An aspartate set between two prolines marks the loop at the center of this binding site. The target is a protein of the Tir chaperone (CesT) family, and the binder is a 125-residue nanobody.

Target sequence: MKSRIIVETYVKVFDGFVDFFEFQGEERRLDQIEGALVLSINGKSLIDQSMFDYVDDLWSYLSEGLLKVSEGQAFSCFFPDQPIEVKLTPANGRLQVSVNCHSEVSVAADKDEFVRVMSEHARKFFTRLQEIEPGAKGTCDYALGHLNKIRR

Starting nanobody: QVQLQESGGGLVQPGSSLRLSCAASGFVEYLGARHWVRQAPGKGPEWVSIIYGGFTKNNYATSVKGRFSISRDNPSKTLYLQMNSLRPEDSAVYYCARWTASKQEPPKHGVVQYRGQGTQVTVSS

In silico complex, binder last:
């Protein structure tokens, strides 16, 4: 059964959010990108904009996790600056995706589809990040290194 | 480095209320979750409350739920803990704190960071 996976990445700006791929960069030199990863699966919201954090670090954690999951291993991590836990548990071609922010939200998805959609988005994210923030090259190379090992 | 300053503690009778404040300088108001943690003499630190990065999600330790209320005012970069119906068991030094993921990759746990000197709350009959 196919899964509908929607993933978006935003940059936090003043009182709102800008789609990361429309963001042109800024004069402030931060080591980390304040933003939001938004994830829904089959219409169920697992991560929303209210869970904003250092989104570049979060994507780097998930890039390692996507490789592990693609190889049949379980993965978990916390958000960089909040005790929000992401768990990815593969079983029989399915993937249990759970996010615990105050309470746990959990959805089963097709594993290969999840890995495909999320890794494609993550590759675009780090490719663009390197273009607008050259100082992020080390983080981008590390994350893309994991993503490039995932079979397509 | 972020500096945290707690205030508002004092000596009060059981059943009283206090409002604690935590001011952060250099802290970006859009970042991360903020916590209240307390430590009584001879005991380890005890988590009290969290407010997540947004303004709509918070949580409390069972021992204070219904009596304490956490809030945040981003323009003033100030975190608050409203403490009602205080009990002698609430006596402790109260700290505001920031949680960050461990340096392990991927992070498996967190570390409490960025606490100030604390503010003493003493509830005595």
């Amino acid at each position: 059964m196919k899964s509908r996976i929607i993933v978006e990445t935003y940059v936090k700006v003043f009182d709102g959010f800008v789609d990361f791929f429309e963001f042109q960069g800024e004069e402030r030199r931060l080591d980390q990108i304040e933003g939001a990863l938004v994830l829904s699966i089959n219409g169920k919201s697992l991560i929303d904009q209210s869970m904003f954090d250092y989104v570049d670090d979060l994507w780097s954690y998930l890039s390692e996790g996507l490789l592990k999951v693609s190889e049949g291993q379980a993965f978990s991590c916390f958000f960089p600056d909040q005790p929000i836990e992401v768990k990815l548990t593969p079983a029989n071609g399915r993937l249990q995706v759970s996010v615990n922010c105050h309470s746990e939200v959990s959805v089963a998805a097709d594993k290969d589809e999840f890995v495909r959609v999320m890794s494609e988005h993550a590759r675009k994210f780090f490719t663009r990040l390197q273009e607008i923030e050259p100082g992020a090259k080390g983080t981008c190379d590390y994350a893309l290194g994991h993503l490039n090992k995932i079979r397509r | 480095q972020v500096q945290l300053q707690e205030s508002g503690g004092g000596l009060v009778q059981p059943g009283s209320s206090l409002r604690l404040s935590c001011a952060a300088s250099g802290f970006v108001e859009y970042l991360g979750a903020r916590h209240w943690v307390r430590q009584a003499p001879g005991k380890g630190p005890e988590w009290v409350s969290i407010i997540y990065g947004g303004f709509t999600k918070n949580n409390y330790a069972t021992s204070v739920k219904g009596r304490f209320s956490i809030s945040r005012d981003n323009p003033s970069k100030t975190l608050y803990l409203q403490m009602n119906s205080l009990r002698p068991e609430d006596s402790a030094v109260y700290y505001c704190a920031r949680w960050t993921a461990s340096k392990q990759e991927p992070p498996k746990h967190g570390v409490v960071q960025y606490r100030g000197q604390g503010t003493q709350v003493t509830v005595s009959s």

All structures and binding effects described here are computed estimates that only experiments could confirm. Numbering runs sequentially along each chain and follows no antibody scheme.

At the start, the nanobody's CDR1 meets target F14, E34, Y54 and D81, CDR2 lies against target P83 and H102, and CDR3 reaches from that central aspartate, D81, toward target F75 and Y61. Each step makes replacements in the parent sequence, meaning the best nanobody so far.

Q: Step 1 combines N58V in CDR2 with P106T in CDR3. How does it compare with the start?

A: Predicted affinity decreases, and neither replacement is kept. In the parent sequence, the backbone of N58 hydrogen-bonds to target H102, and P106 rests against target F75. Threonine may loosen a loop that proline stiffens, but the variant has no reliable modelled pose, and either change could be responsible.

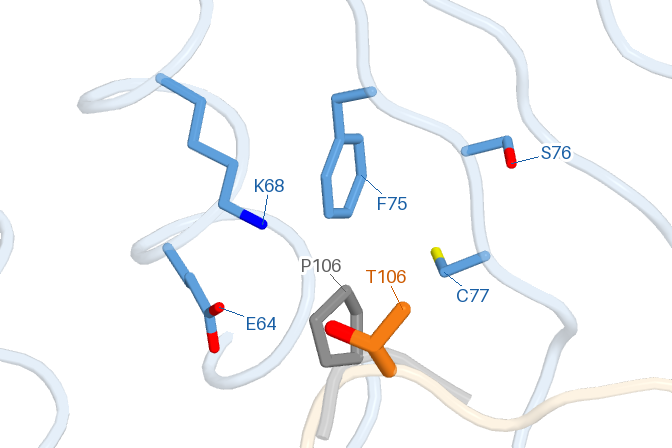
P106T overlaid on the parent pose near target E64, K68 and F75, with the old side chain gray, the new one orange and the target blue. Here and below, any dashes link polar atoms that lie close in one sampled model; the description keeps to bonds found in a majority of the models.

Q: What does T100H do in CDR3?

A: It is predicted to diminish binding, so the parent sequence stands. T100 only grazes target P80 and D81, and the histidine variant cannot be placed with confidence. These contacts do not explain the loss.

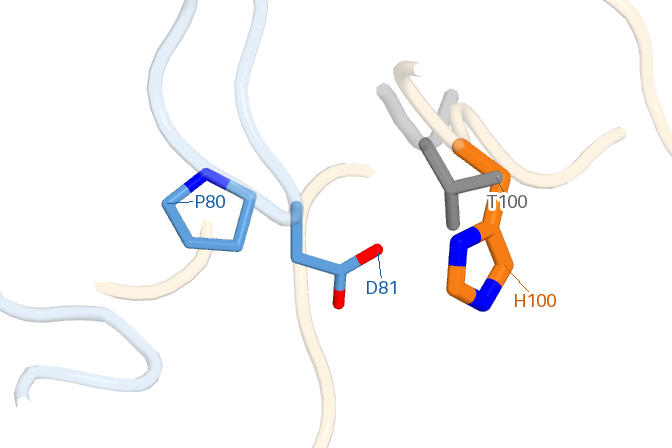
T100H beside target P80 and D81.

Q: One position along, how does A101W fare?

A: Predicted affinity falls, and alanine stays. A101 sits against target P80 and shares a main-chain hydrogen bond with it. Such a close approach probably leaves little room for an indole ring, although the variant's pose is uncertain.

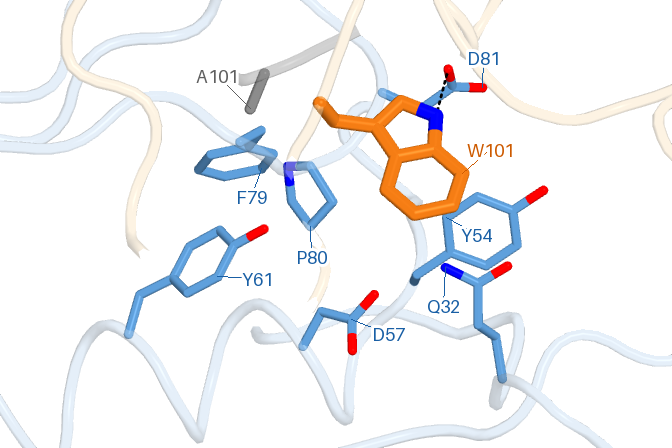
A101W with target Y61, F79, P80 and D81.

Q: Step 4 puts polar, uncharged residues into CDR1 and CDR3 through L31Q/R98S. What follows?

A: The pair is predicted to be very damaging and is dropped. Binder L31 lies against target E34 and Y54, while R98 hydrogen-bonds to Y54 and forms a salt bridge with target D81. Serine has neither the reach nor the charge for that bridge. This is a plausible cause, but no dependable pose emerges and the replacements are not tested separately.

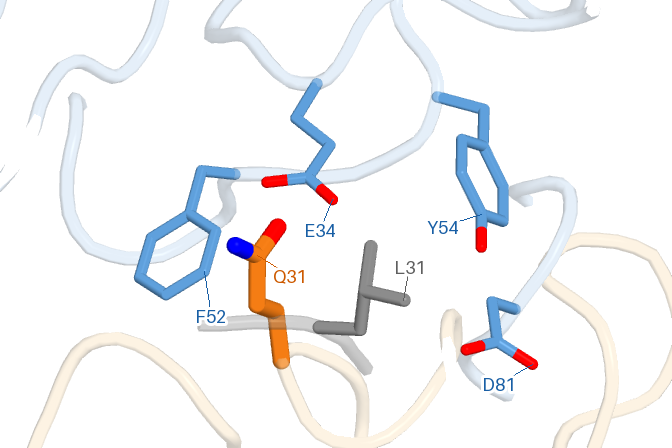
L31Q overlaid on the parent pose among target E34, F52, Y54 and D81.

Q: How does CDR2 respond to Y52L/G53D?

A: Predicted affinity falls sharply, leaving the parent sequence unchanged. The ring of binder Y52 covers target P83, I84, C101 and H102, and the backbone of G53 bonds to target Q82. The variant has no settled pose. Leucine may cover the patch less fully, and aspartate may bring a charge into a confined space.

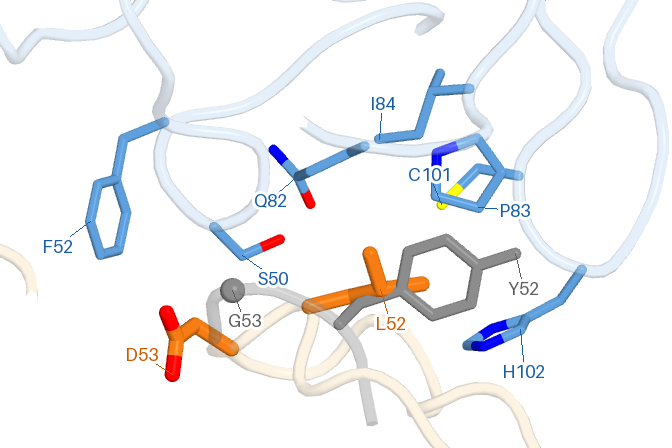
Y52L/G53D near target F52, Q82, P83 and H102.

Q: Step 6 joins a CDR2 replacement to a CDR3 one, G53S/T100H. What is the result?

A: Predicted affinity increases, and both enter the parent sequence. S53 keeps the backbone bond to target Q82, adds hydrogen bonds to Q82 and the backbone of target F52, and nestles against F52. H100, like threonine, only skims target P80 and D81. Elsewhere, binder P106 gains contact with target Y61 and binder K108 bonds to the backbone of target S76, while binder N59 leaves target H102. Since T100H alone is unfavorable, the gain probably comes from serine, whose small hydroxyl group can reach nearby polar partners.

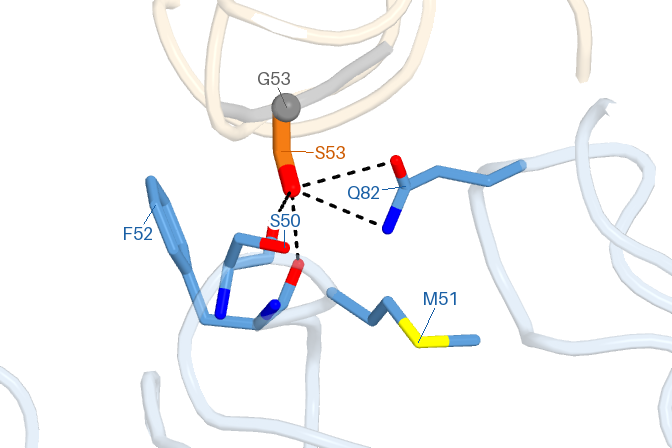
G53S with target S50, M51, F52 and Q82.

Q: What happens when S53M/G54H enlarges neighboring side chains in CDR2?

A: A large decrease in affinity is predicted, and the pair is discarded. Methionine lacks the hydroxyl that S53 offers target F52 and Q82. Binder G54 bonds backbone to backbone with target S50, an approach that histidine might obstruct. Both explanations are tentative, because the variant cannot be reliably positioned.

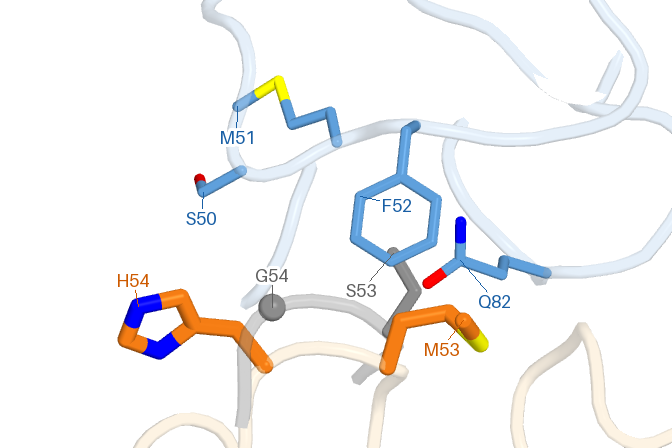
S53M/G54H beside target S50, M51, F52 and Q82.

Q: Step 8 makes P106E/H109Y in CDR3. Which way does the prediction move?

A: Predicted affinity drops steeply, so the parent sequence is retained. P106 fits against target Y61, E64 and F75, whereas E106 forms a salt bridge with target K68. Binder position 109 only brushes target F78 with either side chain. Among other shifts, binder K108 loses its bond to target S76. An exposed salt bridge may be poor compensation for proline's fit, though H109Y could also contribute.

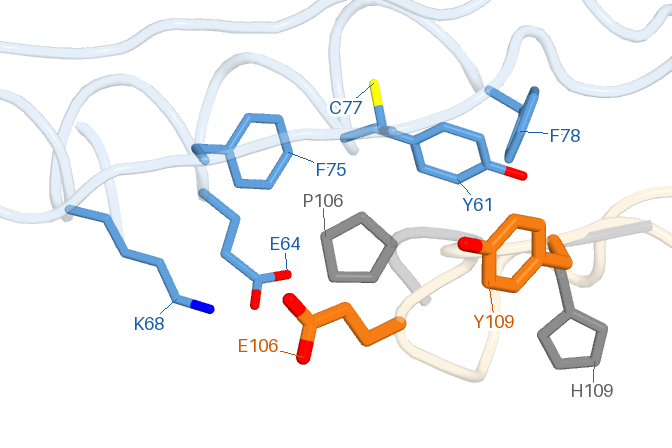
P106E/H109Y with target Y61, E64, K68, F75 and F78.

Q: What comes of exchanging both CDR3 prolines through P106R/P107L?

A: This is predicted to diminish binding and is not carried forward. R106 keeps contact with target Y61 and forms a salt bridge with target E64, but gives up F75. P107 touches Y61 and makes a main-chain hydrogen bond with target F78. L107 touches target Y61, F75 and C77 without that bond, whose loss may outweigh the added packing.

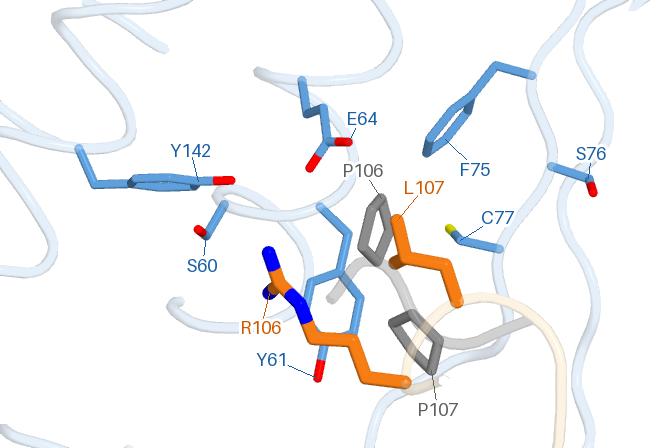
P106R/P107L near target Y61, E64, F75 and C77.

Q: And P107L by itself?

A: Predicted affinity decreases greatly, and proline remains. Leucine lies against target F75 and C77, losing both the Y61 contact and the F78 backbone bond. Binder K103 gains a salt bridge with target D57, apparently too little to compensate. The milder loss in step 9 suggests that R106 cushions the leucine replacement, which does not show that it would help alone.

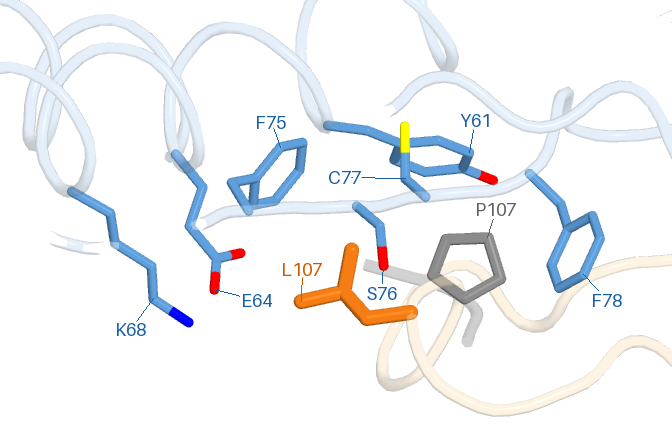
P107L with target Y61, F75, C77 and F78.

Q: Step 11 returns to CDR2 with S53D. How does aspartate compare with serine?

A: It is predicted to be highly damaging, and serine is kept. The S53 hydroxyl can donate a hydrogen bond as well as accept one between target F52 and Q82. A charged aspartate cannot donate, and it is costly to strip of water. That likely explains the loss, and perhaps part of step 5, though the variant has no trustworthy pose.

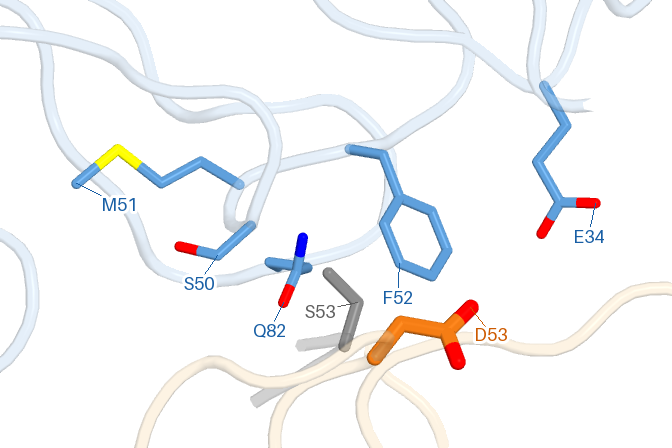
S53D among target E34, S50, F52 and Q82.

Q: What is the effect of placing aromatic rings in CDR3 with A101Y/P107F?

A: Predicted affinity falls a long way, and neither is adopted. A101 and P107 hold the binder's main chain against target P80 and F78, respectively. Large rings could disrupt those hydrogen bonds, in keeping with the earlier single replacements at both positions, but the new arrangement is unresolved.

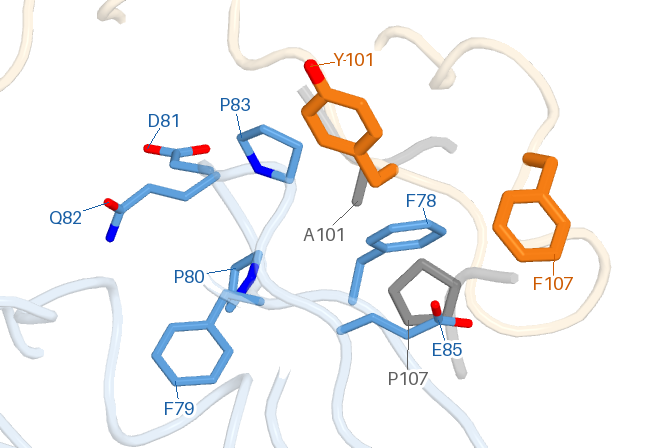
A101Y/P107F near target F78, P80, D81 and P83.

Q: Step 13 alters the far end of CDR2 with K57Y/N58T. How does it rank?

A: It is predicted to boost binding and becomes the parent sequence. K57 leans on target M51 and H102. Y57 keeps those contacts, extends to target D48 and C101, and hydrogen-bonds to D48. Binder N58 has no stable contact in the preceding parent, and T58 just grazes H102. Binder H100 also gains a hydrogen bond to target D81. A flat ring with a polar tip seems suited to this mixed patch, although tyrosine's share of the gain is not isolated.

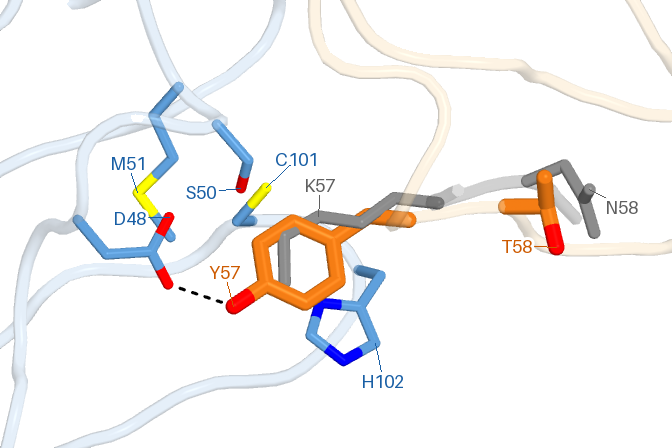
K57Y/N58T with target D48, M51, C101 and H102.

Q: L31G removes a side chain from CDR1. What does that do?

A: Predicted affinity rises, and glycine joins the parent sequence. L31 touches target E34, F52, D53 and Y54, while G31 makes a backbone hydrogen bond to E34. Its neighbor, binder Y30, now settles against target V13 and F14 and also bonds to E34 through its backbone. Glycine's small size and flexibility probably let the loop seat itself better, repaying the lost leucine contacts.

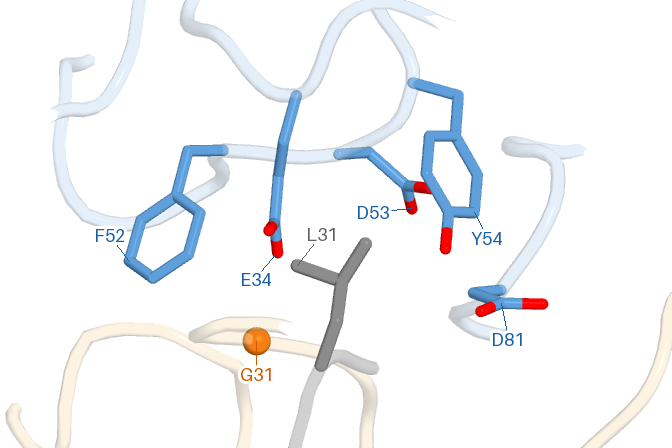
L31G beside target E34, F52, D53 and Y54.

Q: How does G31S/W99P, spanning CDR1 and CDR3, turn out?

A: Binding is predicted to diminish severely, so the parent sequence holds. Binder W99 spreads across target F78, D81, Q82 and P83. Proline cannot cover that surface and also restricts the backbone, while serine at 31 might disturb the bond to target E34. Without a credible pose or separate variants, the loss cannot be divided between them.

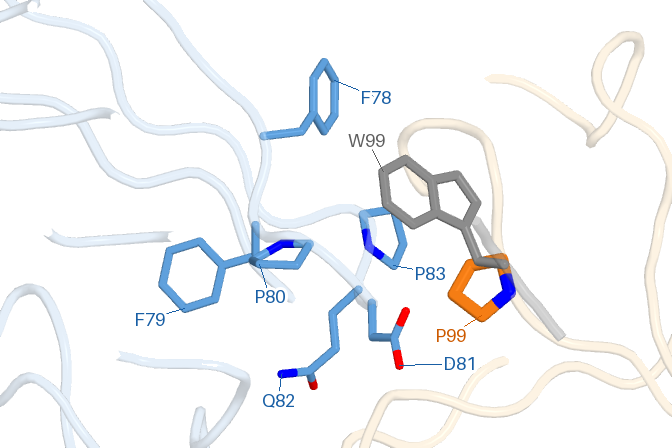
W99P overlaid on the parent pose near target F78, D81, Q82 and P83.

Q: Step 16 is the single CDR2 replacement Y52D. What is expected?

A: Predicted affinity decreases steeply, and tyrosine stays. Binder Y52 lies across target Q82, P83, I84, C101 and H102 and hydrogen-bonds to the C101 backbone. The variant's placement is uncertain, but a short, charged side chain is probably a poor match for this partly nonpolar surface.

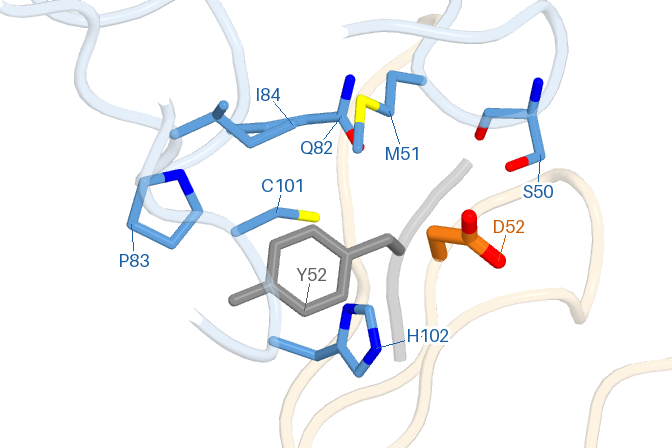
Y52D overlaid on the parent pose with target P83, I84, C101 and H102.

Q: What about aliphatic residues in CDR1 and CDR3, as in G31V/W99L?

A: These are predicted to be strongly damaging and are set aside. Leucine is hydrophobic but lacks the broad face that W99 presents to target F78 and P83. Branched valine may prevent the backbone approach that G31 makes to target E34. No convincing pose is available to distinguish these possibilities.

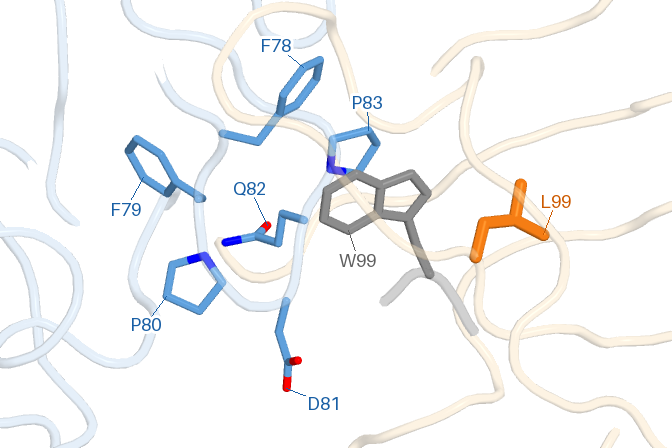
W99L overlaid on the parent pose beside target F78, Q82 and P83.

Q: Step 18 brings P106V/P107M into CDR3. Where does predicted affinity go?

A: It falls, and both prolines are retained. M107 preserves the contact with target Y61 and the backbone bond with target F78. V106, however, makes no lasting contact where proline meets target Y61, E64 and F75. Binder A101 also loses its packing against target P80, and binder K108 its bond to target S76, suggesting that the prolines help shape the wider loop.

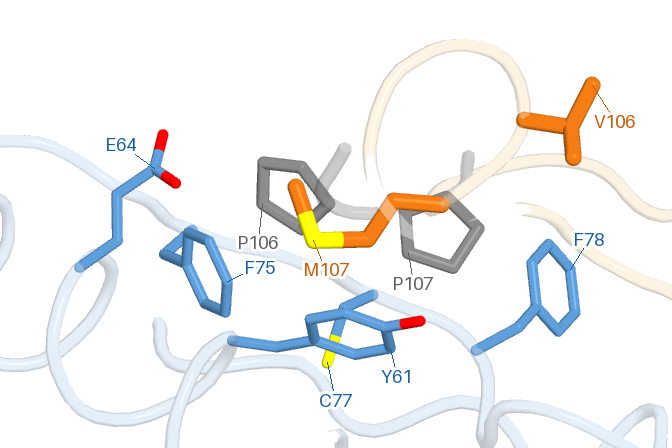
P106V/P107M with target Y61, E64, F75 and F78.

The best design of the series carries L31G/G53S/K57Y/N58T/T100H. Its predicted binding ranks far above that of the start, and its interface is modelled with confidence.

Final nanobody: QVQLQESGGGLVQPGSSLRLSCAASGFVEYGGARHWVRQAPGKGPEWVSIIYSGFTYTNYATSVKGRFSISRDNPSKTLYLQMNSLRPEDSAVYYCARWHASKQEPPKHGVVQYRGQGTQVTVSS

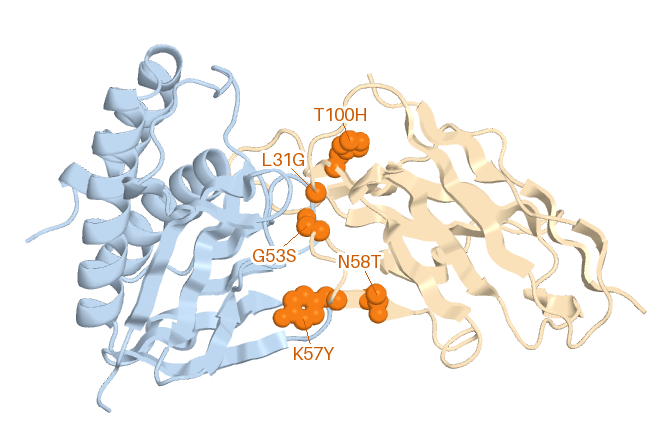
The final complex, with the target pale blue, the binder pale orange and side chains that differ from the start as orange spheres.

The predictions favor a binder that surrounds the target loop from P80 to P83, with broad aromatic rings at binder W99 and Y52 and a positive charge at R98 facing target D81. They also favor tyrosine at binder 57, tested only alongside T58, against target D48, M51, C101 and H102.

Where the chains approach closely, small binder residues are preferred: G31 by target E34, letting binder Y30 reach target V13 and F14; S53 between target F52 and Q82; G54 by target S50; and A101 by target P80. Binder P106 and P107 suit the surface around target Y61, F75 and F78 better than any alternative tried.

The predictions argue against aspartate at binder 52 or 53, shrinking the central aromatics, adding bulk beside main-chain hydrogen bonds, and trading the CDR3 prolines for salt bridges or larger hydrophobic side chains.